The target is a ubiquitin-like domain-containing protein from Nepetoideae.

Target sequence: MASESPADATDDRIRVMMESPTADYYIVLKETSKVEVLMESVRKRWGPEYFTLHHGSQLMESHKKLTAYNVRDGSVIKVSYFAEFP

Starting nanobody, numbered sequentially along the chain: EVQLVESGGGLVRAGGSLRLSCAASLRTFIVILNAMGWFRQDPGKEREFVAAIKLFSGSTSYPDSVKGRFTISKDNARNAVYLQMNNLKPEDTAVYYCAVDTNGGDGGYNFDYWGQGTQVTVSS

Computed backbone of the complex, before any changes:
Amino acid sequence: MASESPADATDDRIRVMMESPTADYYIVLKETSKVEVLMESVRKRWGPEYFTLHHGSQLMESHKKLTAYNVRDGSVIKVSYFAEFP
Amino acid sequence: EVQLVESGGGLVRAGGSLRLSCAASLRTFIVILNAMGWFRQDPGKEREFVAAIKLFSGSTSYPDSVKGRFTISKDNARNAVYLQMNNLKPEDTAVYYCAVDTNGGDGGYNFDYWGQGTQVTVSS
Repeated sequence: MASESPADATDDRIRVMMESPTADYYIVLKETSKVEVLMESVRKRWGPEYFTLHHGSQLMESHKKLTAYNVRDGSVIKVSYFAEFP
Repeated sequence: EVQLVESGGGLVRAGGSLRLSCAASLRTFIVILNAMGWFRQDPGKEREFVAAIKLFSGSTSYPDSVKGRFTISKDNARNAVYLQMNNLKPEDTAVYYCAVDTNGGDGGYNFDYWGQGTQVTVSS
């Protein structure tokens, strides 16, 4: 589905800023996406290392949608390398 | 996965100003964006780095040849970057190319998608 044009309909994608201690980037996706999509983008950069994602104080679970954590356009998601961090 | 379109080039007298624009069309559902930048090339010469900006932090980079005269800026909502070129000189005459880095490098740039270019001509 990589060839499908997002411009065919009103673009409802959001920009989510991924922030780690060493690097940052944007990811552009639909707000109805699952947290797993963000986790896959982190694994692509850092491989199979164990990490957690937070939006504010909320620890994010891979099977839930971004909307469950009130993620909006411009939200910053913090990547932490250690699962026992909290 | 990204298509870039430059605009804003033209003919200007030495000492004048131009503002270039580059809009990115995100061709896939999921896109990673690290940085965008500008390069330029005269016919028969090598391509030269002009400016870059990290899209999250806003950190900018310039070579000495344009520092203080050129300013890159971003509009993340529009997936766009701009190059404000002031105090233009005949040696700034070139085709200017927009580029994007979708690889997410840790400390540098790895530009992998390029626009078609826009001509800037600075007359004496």

Every structure and effect here comes from comparing computed models, not from measurement.

## Step 1: Leu26

Problem: The binder's Leu26, in CDR1, rests against target Val28. Good or bad for predicted binding: L26I?

Solution: Bad. No reliable binding pose emerges, perhaps because isoleucine branches closer to the backbone and fits the loop poorly. The starting design remains the parent sequence.

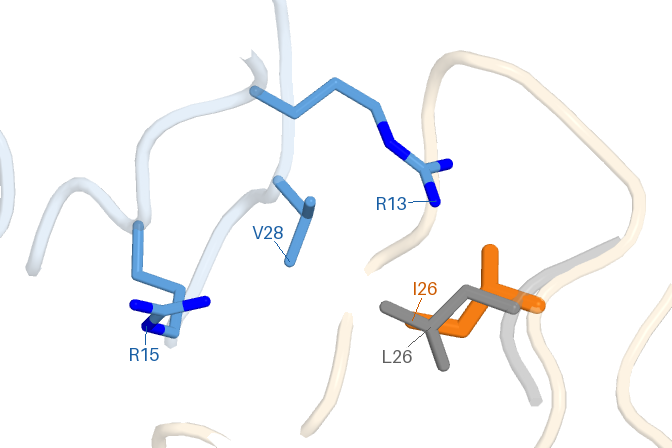
L26I near target Arg13, Arg15 and Val28, with the old side chain gray, the new one orange and target residues blue. The close-ups each come from a single predicted structure, whose polar contacts are dashed; the text counts only contacts that most of the models share.

## Step 2: Ile30 and Phe56

Problem: Binder Ile30 touches target Ile27 and Val37, while Phe56, in CDR2, touches target Met17 and Asp24. Before I order I30V with F56R, tell me: do they hurt predicted binding?

Solution: No, they help greatly, and both enter the parent sequence. Val30 meets target Leu29 and Val37. Arg56 keeps phenylalanine's contacts, adds Tyr25 and forms a salt bridge with Asp24. Charge pairing plausibly contributes, though neither mutation is tested alone.

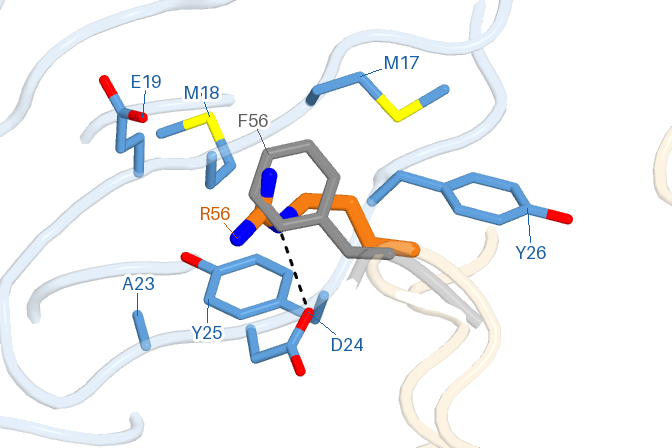
F56R near target Met17, Asp24 and Tyr25.

## Step 3: Val31 and Arg56

Problem: Binder Val31 pairs backbones with target Val28, and Arg56 bridges to target Asp24. Is predicted binding lost with V31I and R56F?

Solution: Yes, it declines sharply, with no convincing pose, and both are dropped. The starting design docked with Phe56, so extra bulk at 31 may compound the loss of the charge.

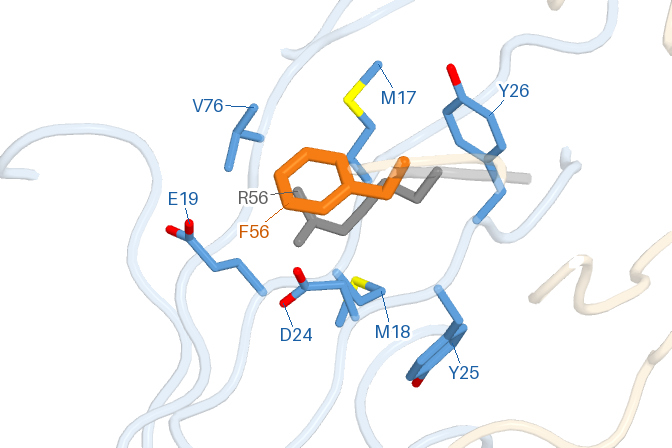
R56F near target Met17, Asp24 and Tyr25.

## Step 4: Gly104

Problem: The binder's Gly104, in CDR3, only grazes target Arg45. Tell me whether G104W affects modelled binding.

Solution: It seems to: binding weakens greatly, and glycine stays. With no dependable pose to inspect, we can only suspect that this loop struggles to house the large ring.

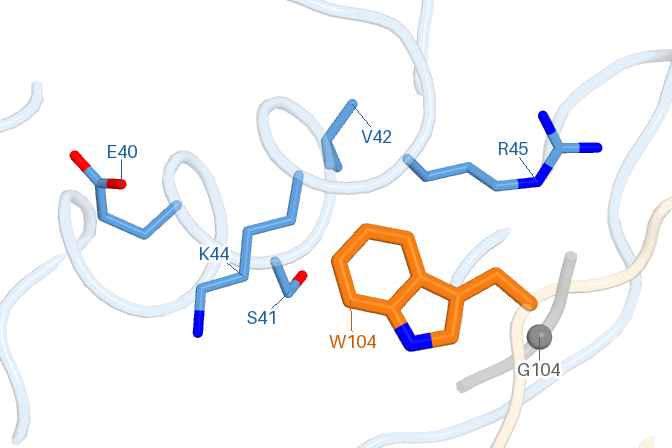
G104W near target Ser41, Lys44 and Arg45.

## Step 5: Phe29

Problem: Binder Phe29 hydrogen-bonds through its backbone to target Arg13. Can you tell me whether F29E damages the predicted interface?

Solution: No, it likely benefits binding, and joins the parent sequence. Glu29 keeps the backbone bond and adds a salt bridge to target Lys30, suggesting that an acid suits these basic surroundings.

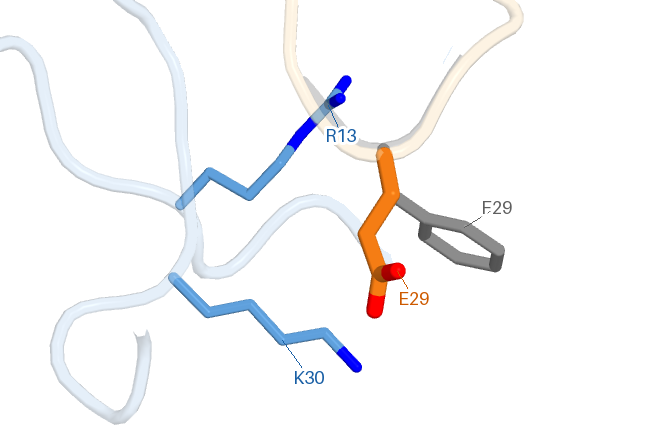
F29E near target Arg13 and Lys30.

## Step 6: Val31 and Gly104

Problem: Binder Val31 pairs with target Val28, and Gly104 now makes a backbone hydrogen bond to target Arg45. Good or bad for predicted binding: V31M with G104I?

Solution: Very bad, and neither is kept. The model cannot place the binder with confidence. Both side chains grow, so either could disturb a backbone contact.

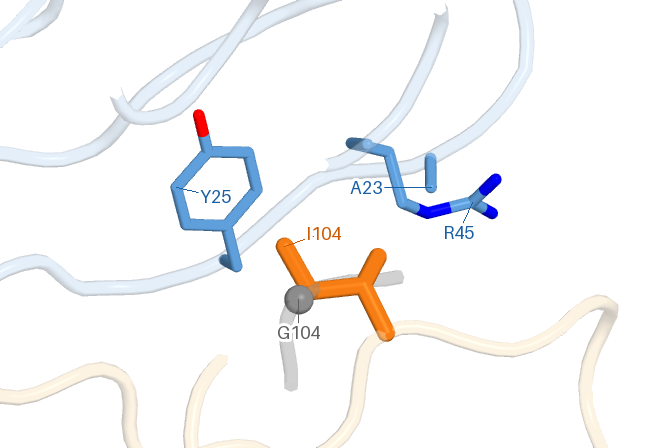
G104I near target Ala23, Tyr25 and Arg45.

## Step 7: Leu26 and Leu33

Problem: Binder Leu26 touches target Val28 and bonds through its backbone to Arg13. Binder Leu33 lies against target Tyr26, their backbones paired. Before I order L26F with L33W, do they hurt predicted binding?

Solution: Yes, binding suffers, so both leucines stay. Phe26 touches target Arg13 and Val28 but loses the hydrogen bond, while Trp33 keeps its contacts and adds Val28. The extra aromatic surface may not repay the lost bond.

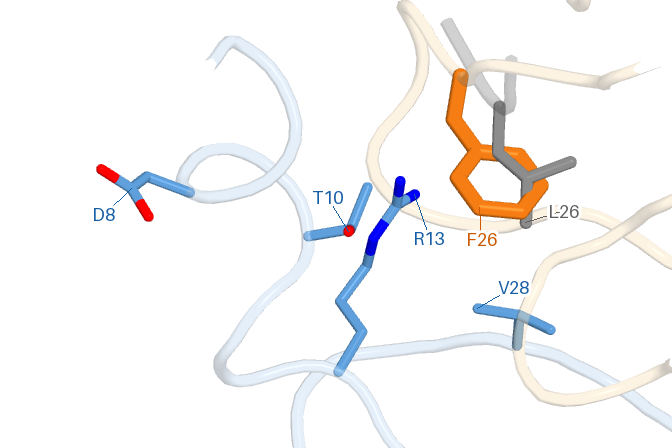
L26F near target Arg13 and Val28.

## Step 8: Gly104

Problem: The parent sequence now carries Glu29, and its Gly104 bonds to target Arg45. Is predicted binding lost with G104W here?

Solution: Yes, it declines, and the mutation is set aside. Trp104 reaches target Ala23, Tyr25, Val42 and Arg45, but the binder loses Glu29's salt bridge and Asn103's backbone bond to Arg45. Fitting the ring apparently costs contacts elsewhere.

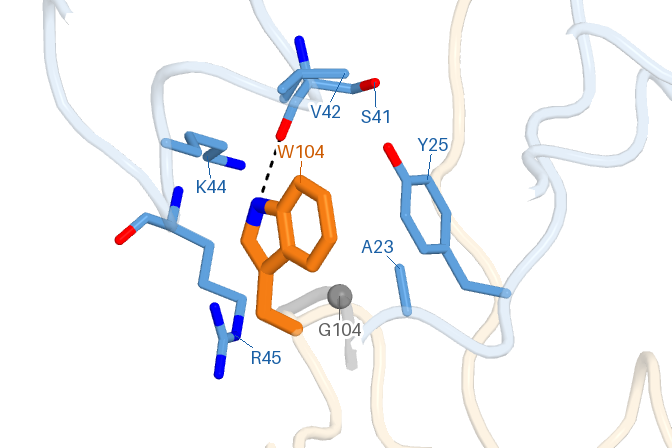
G104W near target Ala23, Tyr25, Val42 and Arg45.

## Step 9: Asn34 and Gly104

Problem: Binder Asn34 just brushes target Asp24 and Tyr25, while Gly104 bonds to target Arg45. Tell me whether N34S with G104W affects modelled binding.

Solution: It seems to: binding improves, and both enter the parent sequence. Ser34 settles against target Tyr25. Trp104 nestles among Tyr25, Lys44, Arg45 and Trp46, and hydrogen-bonds to the backbones of Asp24 and Ser41. Since G104W alone sets this same parent back, the smaller serine probably lets the ring seat differently.

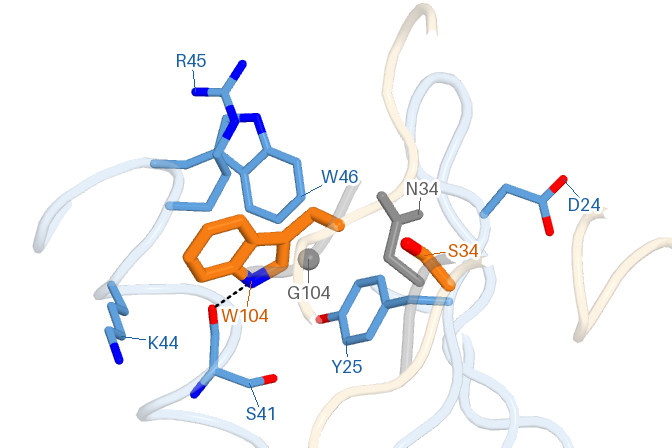
G104W and N34S near target Asp24, Tyr25, Ser41 and Trp46.

## Step 10: Asp106

Problem: Binder Asp106 touches target Thr22 and forms a salt bridge with Arg45. Can you tell me whether D106E damages the predicted interface?

Solution: No, binding likely holds, but without a clear gain aspartate stays. Glu106 trades Thr22 for Ala23 and Trp46, hydrogen-bonding to the latter. The salt bridge survives, so charge may matter more than length.

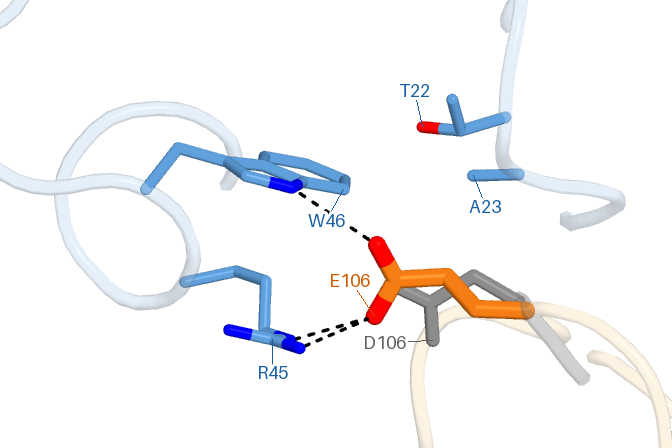
D106E near target Thr22, Ala23, Arg45 and Trp46.

## Step 11: Asn103 and Asp106

Problem: Binder Asn103 skims target Tyr25, and Asp106 pairs with target Arg45. Good or bad for predicted binding: N103F with D106L?

Solution: Bad, and both are dropped. Phe103 gains a backbone bond to Arg45, but Leu106 retains only the Thr22 contact, and binder Trp104 loses its bonds to target Asp24 and Ser41. Those polar losses probably outweigh the gain.

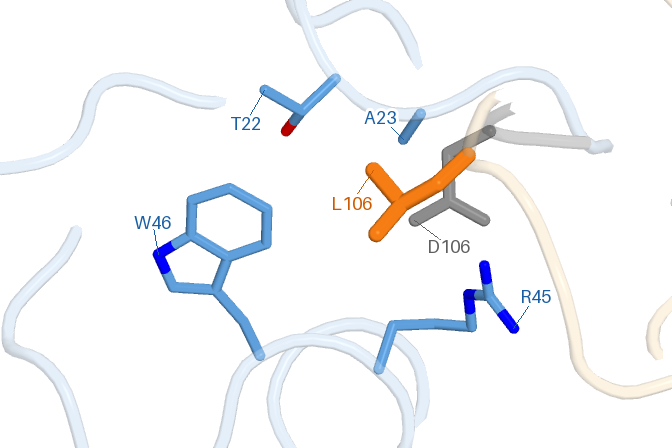
D106L near target Thr22 and Arg45.

## Step 12: Glu29 and Trp104

Problem: Binder Glu29 now shows only its backbone bond to target Arg13, and Trp104 sits between target Tyr25 and the helix bearing Arg45. Before I order E29Y with W104N, do they hurt predicted binding?

Solution: Yes, binding suffers, and the parent sequence stands. Tyr29 keeps the bond and touches target Lys30, but Asn104 reaches only Tyr25. Losing the ring's broad contact is the likelier cause.

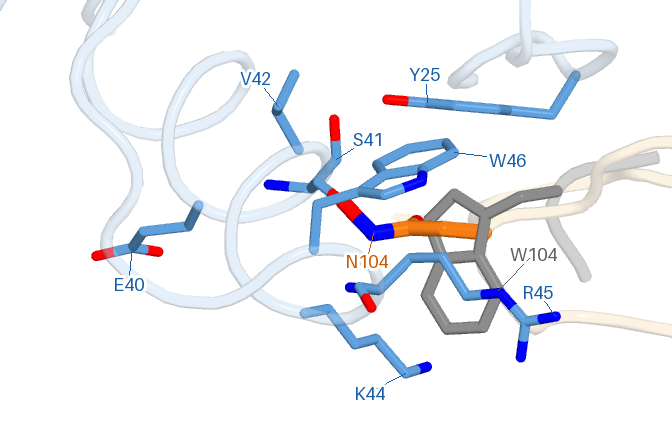
W104N near target Tyr25, Arg45 and Trp46.

## Step 13: Leu26 and Glu29

Problem: The backbones of binder Leu26 and Glu29 both bond to target Arg13, and Leu26 also touches Val28. Is predicted binding lost with L26N and E29P?

Solution: Yes, it falls steeply, leaving no trustworthy pose, and neither is kept. Asparagine removes hydrophobic surface, while proline restricts the backbone and lacks an amide hydrogen. Either could unsettle CDR1.

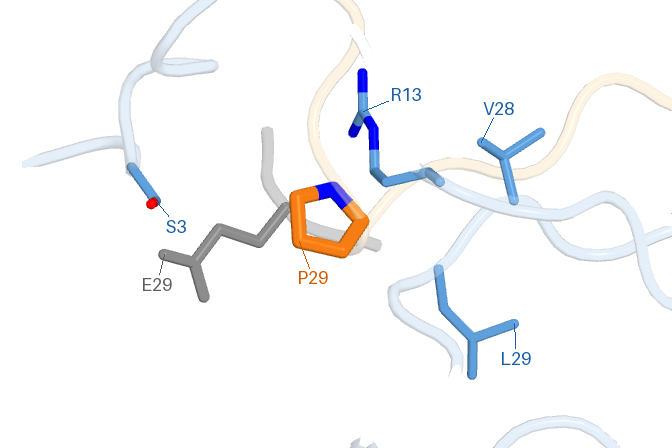
E29P near target Arg13 and Val28, with the variant laid onto the earlier design's pose.

## Step 14: Leu26 and Leu55

Problem: Binder Leu26 leans on target Val28, and Leu55 on target Tyr26. Tell me whether L26V with L55I affects modelled binding.

Solution: It seems to: binding weakens greatly, no credible pose appears, and both leucines stay. Each replacement branches near the backbone, echoing L26I, although their effects cannot be separated.

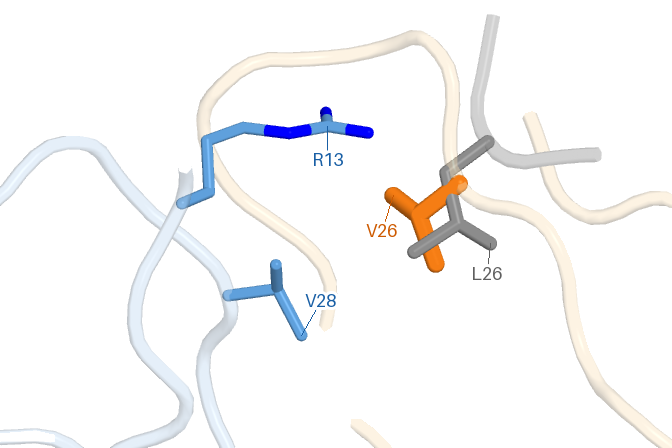
L26V near target Arg13 and Val28.

## Step 15: Arg56 and Trp104

Problem: Binder Arg56 bridges to target Asp24, while Trp104 spans target Tyr25 and the helix. Can you tell me whether R56V with W104Y damages the predicted interface?

Solution: Yes, binding likely suffers, and both are dropped. Tyr104 preserves much of the ring's packing and its bond to Ser41, but not the bond to Asp24. Val56 cannot form the salt bridge, and binder Lys54 and Ser57 also release Asp24. That weakened grip probably explains the decline.

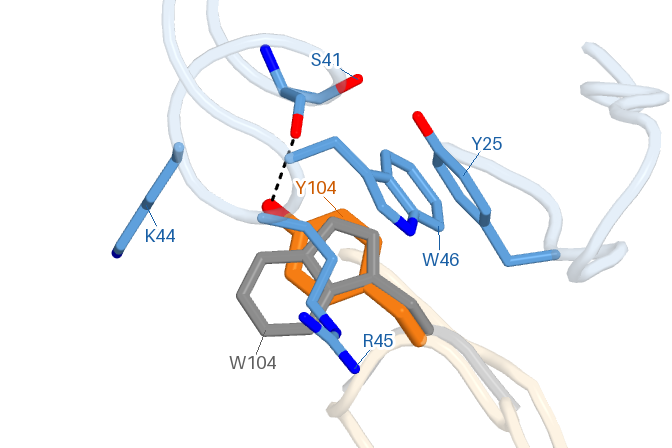
W104Y near target Tyr25, Ser41, Arg45 and Trp46.

## Step 16: Trp104

Problem: Binder Trp104 lies against target Tyr25, Lys44, Arg45 and Trp46. Good or bad for predicted binding: W104K?

Solution: Very bad, with no reliable pose, so tryptophan stays. Lysine gives up the flat ring and probably meets repulsion from Lys44 and Arg45.

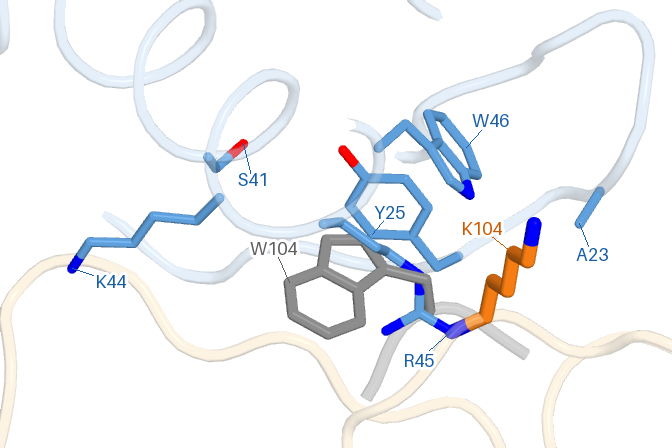
W104K near target Tyr25, Lys44, Arg45 and Trp46.

## What the target wants

The best design comes from step 9. It carries F29E, I30V, N34S, F56R and G104W, and is predicted to bind far better than the start.

Final sequence: EVQLVESGGGLVRAGGSLRLSCAASLRTEVVILSAMGWFRQDPGKEREFVAAIKLRSGSTSYPDSVKGRFTISKDNARNAVYLQMNNLKPEDTAVYYCAVDTNWGDGGYNFDYWGQGTQVTVSS

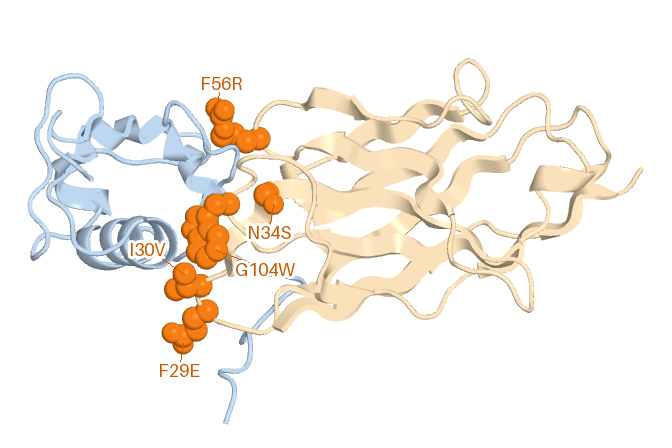
The whole final complex, with the target pale blue, the binder pale orange and side chains that differ from the start as orange spheres.

The predictions favor a CDR1 that pairs with the target's strand, binder Val31 with target Val28 and binder Leu33 with target Tyr26, while nearby backbone holds target Arg13. They favor leucine at binder position 26 and glutamate at 29, although the latter's salt bridge is absent from the final model.

In CDR2, they favor arginine at 56, joining Lys54 and Ser57 around target Asp24. In CDR3, they favor tryptophan at 104 between target Tyr25 and the helix, provided serine accompanies it at 34, and either acid at 106 facing target Arg45.

They argue against isoleucine at binder position 26 and lysine at 104. On the weaker evidence of paired mutations, they also discourage other replacements for Leu26, enlarging Val31, proline at 29, smaller residues in place of Trp104, and removing the charge at 56 or 106.